User: A loop tryptophan, flanked by another tryptophan and a tyrosine, marks the site on my target, a bacterial flavodoxin-like domain-containing protein.

Target: MKKKSKALDLELTSSSILIETGGKKMKKLLIIYYSWSNGNTERIAKMLQSETDSDILKIDTVVPYSGSYDDVVNQGQNEVQRGYEPEIKPLDINIADYDVIAVGTPTWWYTMAPAVKTFLHQQDFTGKTVVPFMTNGGWPGHVIKDMKAACKGANVVCDMQIQFDSTGGSNLETPQEQINEWIQSVKNLL

Starting minibinder: ERERRREIAAGLSEEERERVLEALRRQAEELEEEYRRRIAGASEEEQERLYQELVEEMRAILEEGSDYDLEEGARLLSPFTRN

What can we say about their binding?

Model: Every structure and outcome here is computed, not measured. The binder meets the target through helices 2, 3 and 4 and its tail loop.

User: Do the binder replacements I39M and Y51D leave the target bound more firmly than the starting design does?

Model: No, less firmly, by prediction. In helix 3, Y51 lies against target Y110, W139, G141 and H142; aspartate reaches only H142, hydrogen-bonding to it. M39, in helix 2, loses isoleucine's contact with target W139. One polar bond probably cannot repay that lost packing.

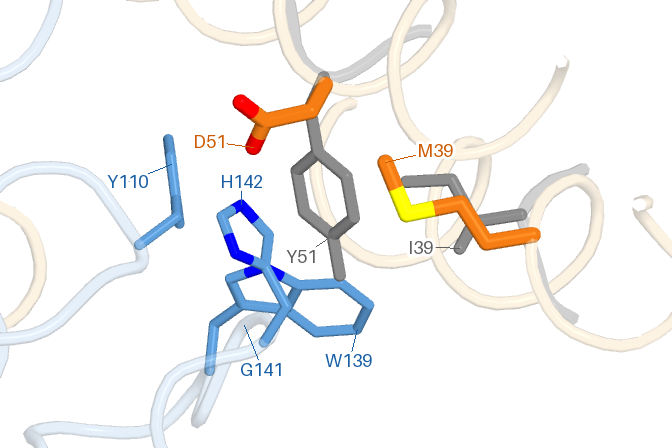
Y51D and I39M beside target Y110, W139 and H142, with old side chains gray, new ones orange and target residues blue. In every panel, a dashed line is a polar contact in that particular model; only those that persist from model to model count as bonds in the text.

User: Can you tell me whether L54K damages the interface?

Model: Yes, predicted binding suffers greatly. L54, in helix 3, rests against target Y110, and with lysine the binder cannot be placed reliably. A charge may be costly where leucine covers an aromatic ring.

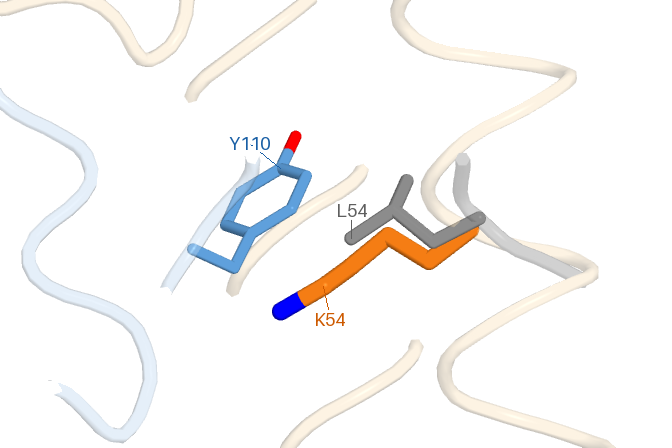
L54K beside target Y110.

User: Tell me plainly whether R59S helps or harms binding.

Model: It is predicted to help, and becomes the running best. This helix 3 position keeps its hydrogen bond to target Q77, while its packing moves from Q77 to target W109. Shedding a long, charged side chain may let the helix settle against the tryptophan.

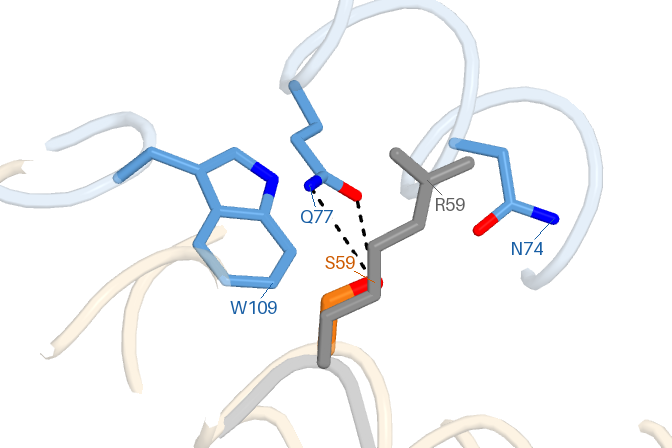
R59S with target N74, Q77 and W109.

User: Does adding Y51E and T81F hold the target more firmly?

Model: No, a far weaker hold is expected, and no dependable pose emerges. The pair removes Y51's ring and the tail threonine that hydrogen-bonds to target Y69 and touches V73. This round cannot separate their effects.

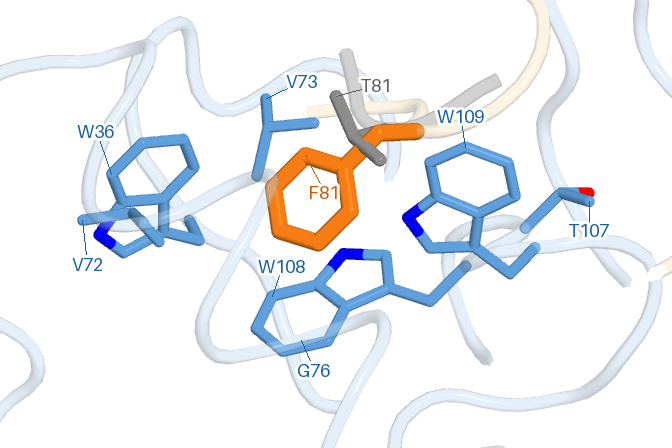
T81F among target W36, V73, W108 and W109.

User: Would E18Q with R82D damage the interface?

Model: No, modelled binding benefits, and both are carried forward. Position 18, in helix 2, makes no lasting contact either way. In the tail, D82 touches target W36 where arginine touched G168. Binder S78 gains hydrogen bonds to target Y69 and S166, and binder R75 meets target T167, though N83 loses its bond to target T135. The tail seems to reseat, but neither replacement can be credited alone.

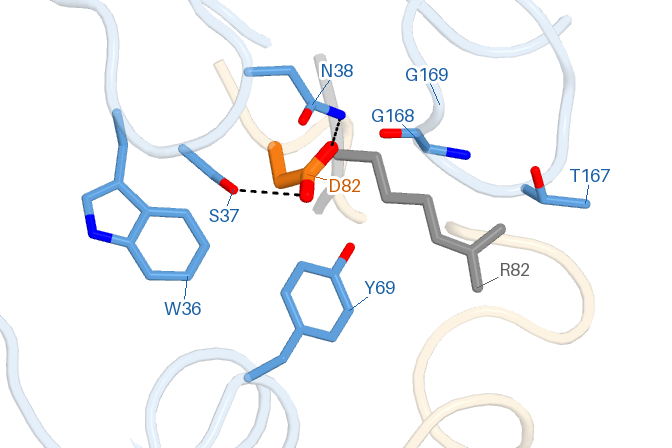
R82D near target W36, T167 and G168.

User: Do E14P and M58R help or harm?

Model: They help in the prediction, and both join the running best. In helix 3, M58's packing against target W109 gives way to an arginine hydrogen bond with target Y110. Position 14, in helix 2, stays off the interface. Binder E32, L70 and S78 gain packing, while the last round's R75 and S78 contacts disappear. Arginine's long reach and polar tip may suit the tyrosine, though proline could also contribute.

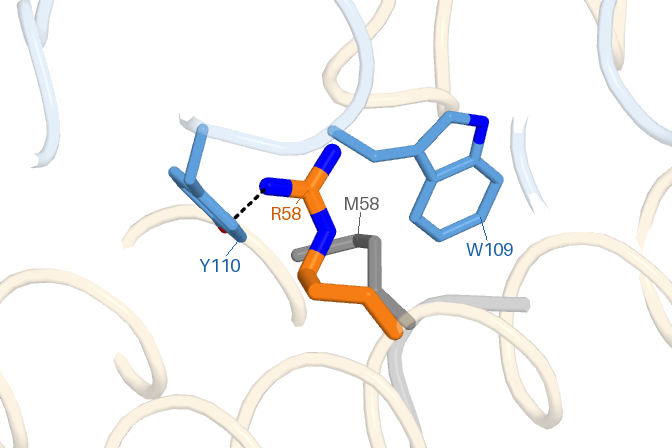
M58R beside target W109 and Y110.

User: I'm curious whether Y51T with F80V grips the target more firmly.

Model: No, the computed grip is much weaker. T51 only grazes target H142. In the tail, F80 nestles among target W36, Y69, V72, V73, W108 and W109; valine keeps the backbone bond to Y69 but packs only against W36, V73 and W108. Both smaller side chains probably leave hydrophobic surface uncovered.

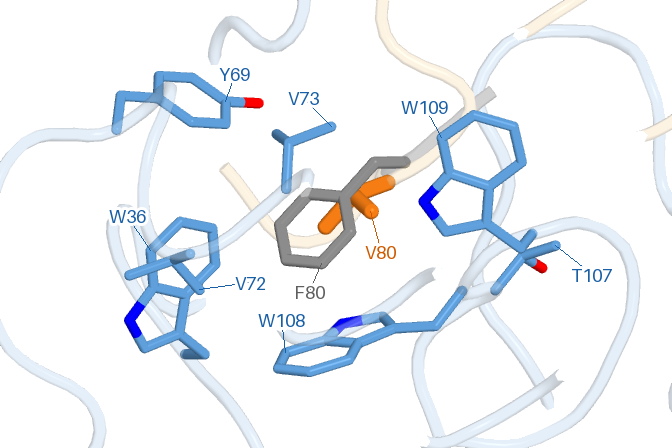
F80V among target W36, Y69, V72, V73, W108 and W109.

User: Do R36L and I39T hurt the interface?

Model: Yes, predicted binding suffers badly. Both original helix 2 residues lean on target W139, and neither replacement keeps steady contact. Leucine may lack arginine's reach, and threonine may lack isoleucine's nonpolar bulk.

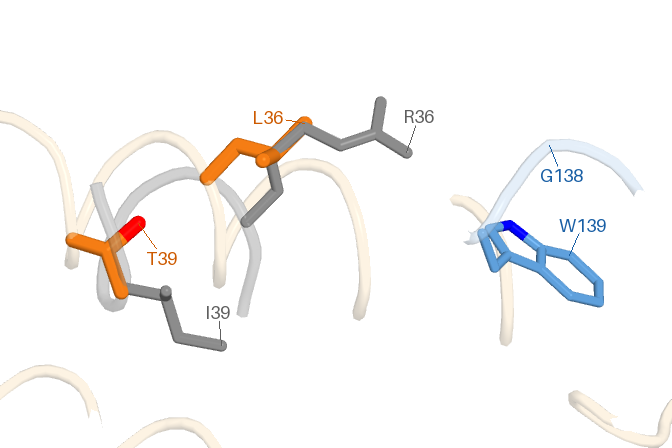
R36L and I39T beside target G138 and W139.

User: Plainly, do L62W and S66H help or harm?

Model: They harm modelled binding greatly. In helix 3, W62 keeps leucine's contact with target W109 and adds V73, while H66 hydrogen-bonds to target D70 where serine had no steady partner. However, binder E32, I39 and V55 lose packing against target Y110, W139 and W109, respectively. The extra bulk may push the helices off those rings.

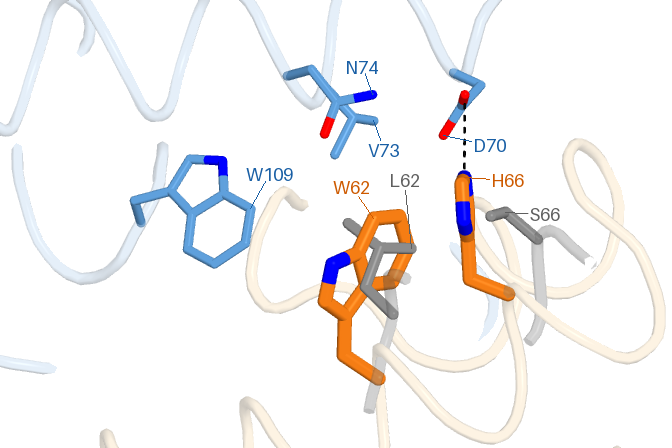
L62W and S66H near target D70, V73 and W109.

User: Is the target bound more firmly with P79I and N83D?

Model: No, far less firmly, the predictions say. I79 still touches target W109 and Y110 but loses proline's backbone bond to W109. N83 pairs its backbone with target S37, N38 and G39; aspartate drops G39 while adding other contacts. Binder E32, I39 and R58 also lose contacts. Proline's rigidity may help set the tail's shape, though its share is unresolved.

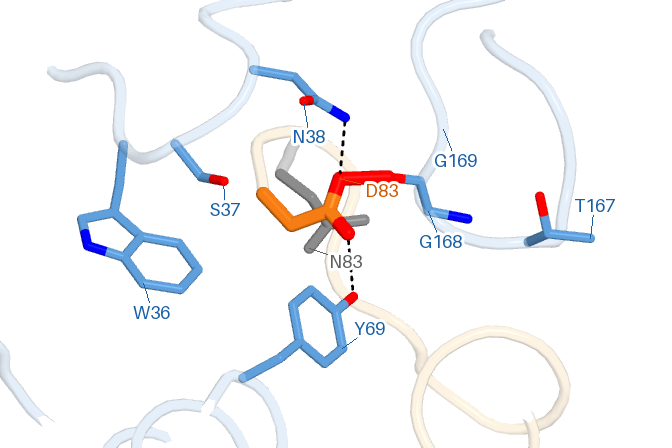
N83D near target S37, N38, Y69 and G168.

User: Would Y35A with Y51D damage the interface?

Model: Yes, binding is expected to suffer. Y35, in helix 2, only brushes target W139, and alanine loses even that. D51 again retains just target H142, while binder I39 and L54 come off W139. This suggests that the patch needs broad nonpolar cover.

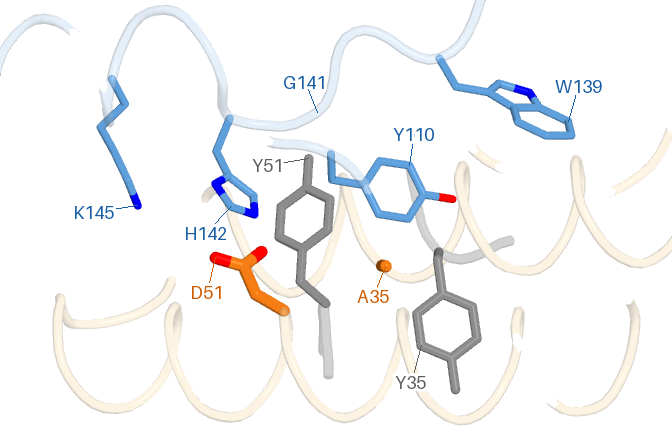
Y51D and Y35A near target Y110, W139 and H142.

User: Are E32K and D82E a help or a harm?

Model: A large predicted harm, with no trustworthy pose. E32, in helix 2, hydrogen-bonds to target Y110 and lies against it and W139; lysine reverses the charge and cannot accept that bond. D82 lightly touches several target residues, including W36 and T135, so longer glutamate might crowd them. Either could be responsible.

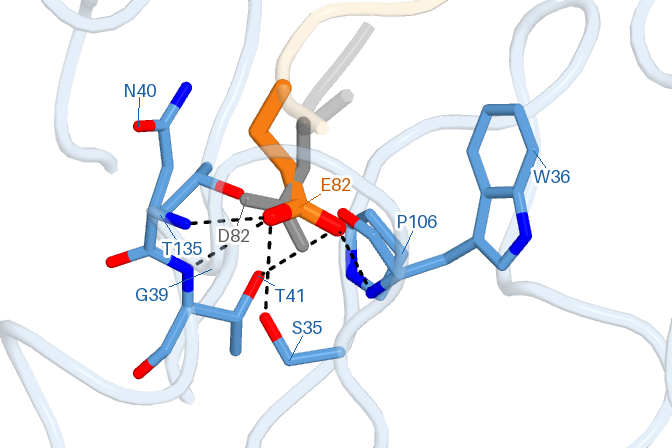
D82E near target W36, N40, T41, P106 and T135.

User: Does T81F alone give a firmer hold than the running best?

Model: No, the predicted hold is far weaker, and the binder's placement becomes uncertain. In the running best, T81 bonds to target T107's backbone through both its own backbone and its hydroxyl, and touches target N136. Phenylalanine lacks the hydroxyl and is probably too bulky there.

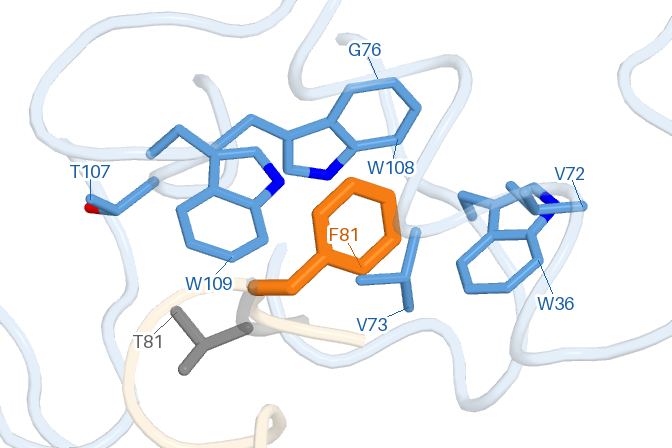
T81F near target T107, W108 and W109.

User: Can you tell me whether Y51T with Q52W damages the interface?

Model: Yes, computed binding suffers. In helix 3, W52 packs against target Q81, which glutamine only skimmed, but T51 keeps just target H142, and binder I39 and L54 lose target W139. The new contact apparently cannot offset the lost aromatic packing.

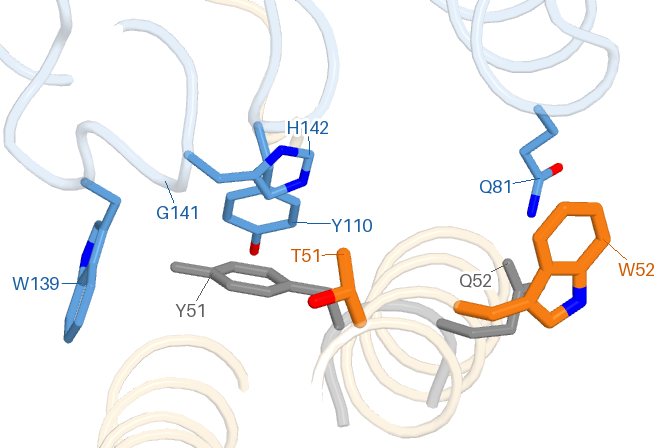
Y51T and Q52W near target Q81, Y110, W139 and H142.

User: Does S59L help or harm?

Model: Neither, really: predicted binding is about the same, so serine stays. Leucine gives up the hydrogen bond to target Q77 but packs against Q77 and W109. That bond seems dispensable when an uncharged side chain supplies packing instead.

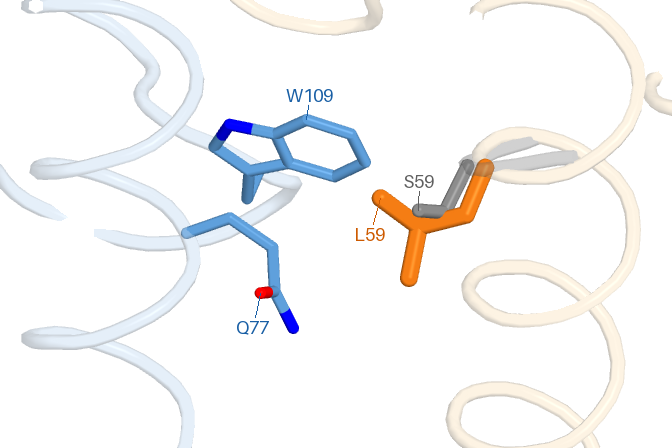
S59L beside target Q77 and W109.

User: Do R75L and P79W leave the target more firmly bound?

Model: No, much less firmly, as modelled. L75, in helix 4, loses arginine's contact with target Y69. W79 reaches target W139 but abandons proline's packing on W109 and Y110 and its backbone bond, while binder E32 loses Y110. Tryptophan may not fit proline's niche, though both replacements remove contacts.

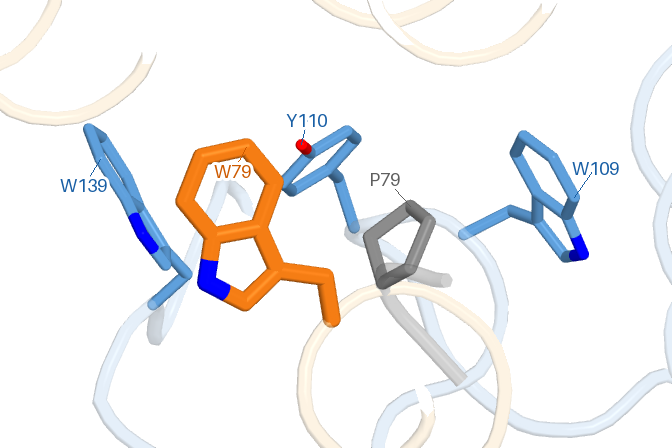
P79W near target W109, Y110 and W139.

User: Would L70P with T81F damage the interface?

Model: Yes, predicted binding suffers severely, and the pose moves. P70 loses leucine's contact with target D70 and may disturb helix 4. F81 leaves target T107 for the pocket that binder F80 occupied, while F80 moves to target W109 and W139. The tail appears to slip out of register.

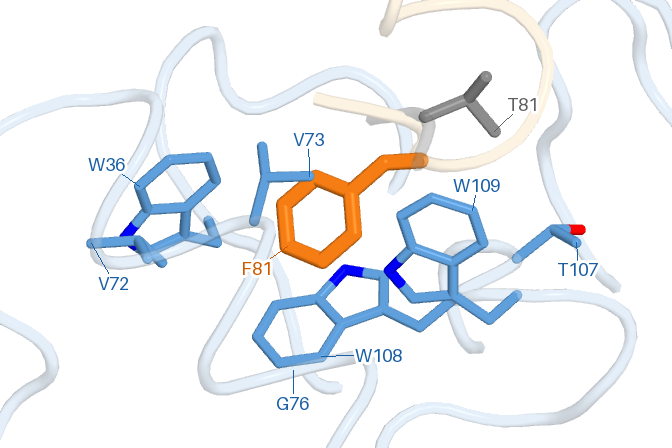
T81F among target W36, V72, V73, W108 and W109.

User: Which design comes out best, and what does this target want?

Model: The best carries E14P, E18Q, M58R, R59S and R82D, and is predicted to bind far better than the start, with a confidently modelled interface.

Final design: ERERRREIAAGLSPEERQRVLEALRRQAEELEEEYRRRIAGASEEEQERLYQELVEERSAILEEGSDYDLEEGARLLSPFTDN

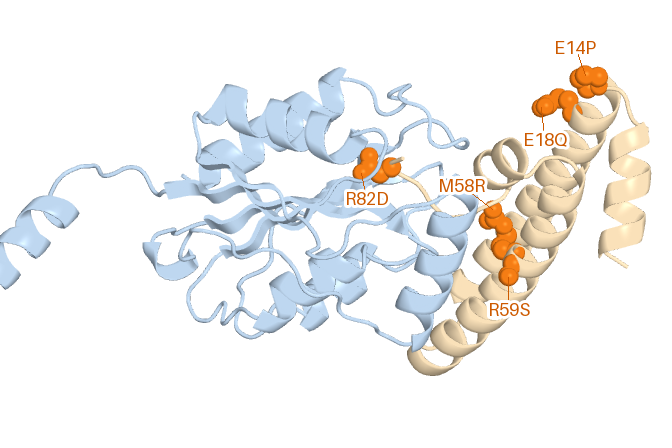
The final complex, with the target pale blue, the binder pale orange and side chains that differ from the start as orange spheres.

The predictions favor covering the target's aromatic residues. On the binder, that means aromatic Y51 and nonpolar L54 against target Y110 and W139, with long R36 and nonpolar I39 also on W139. Binder E32 and R58 supply hydrogen bonds to target Y110, and position 59 does well uncharged, as serine or leucine.

In the tail, they favor rigid P79, aromatic F80 in the hydrophobic pocket, small hydroxyl-bearing T81 against target T107, short acidic D82, and N83 pairing its backbone with target S37 to G39. Many of these preferences come from paired replacements, so individual shares remain uncertain.

They disfavor lysine at 54, small or acidic residues at 51, phenylalanine at 81, and added bulk at 62 and 66 together. Avoid buying new contacts at the expense of the aromatic packing or the tail's backbone bonds.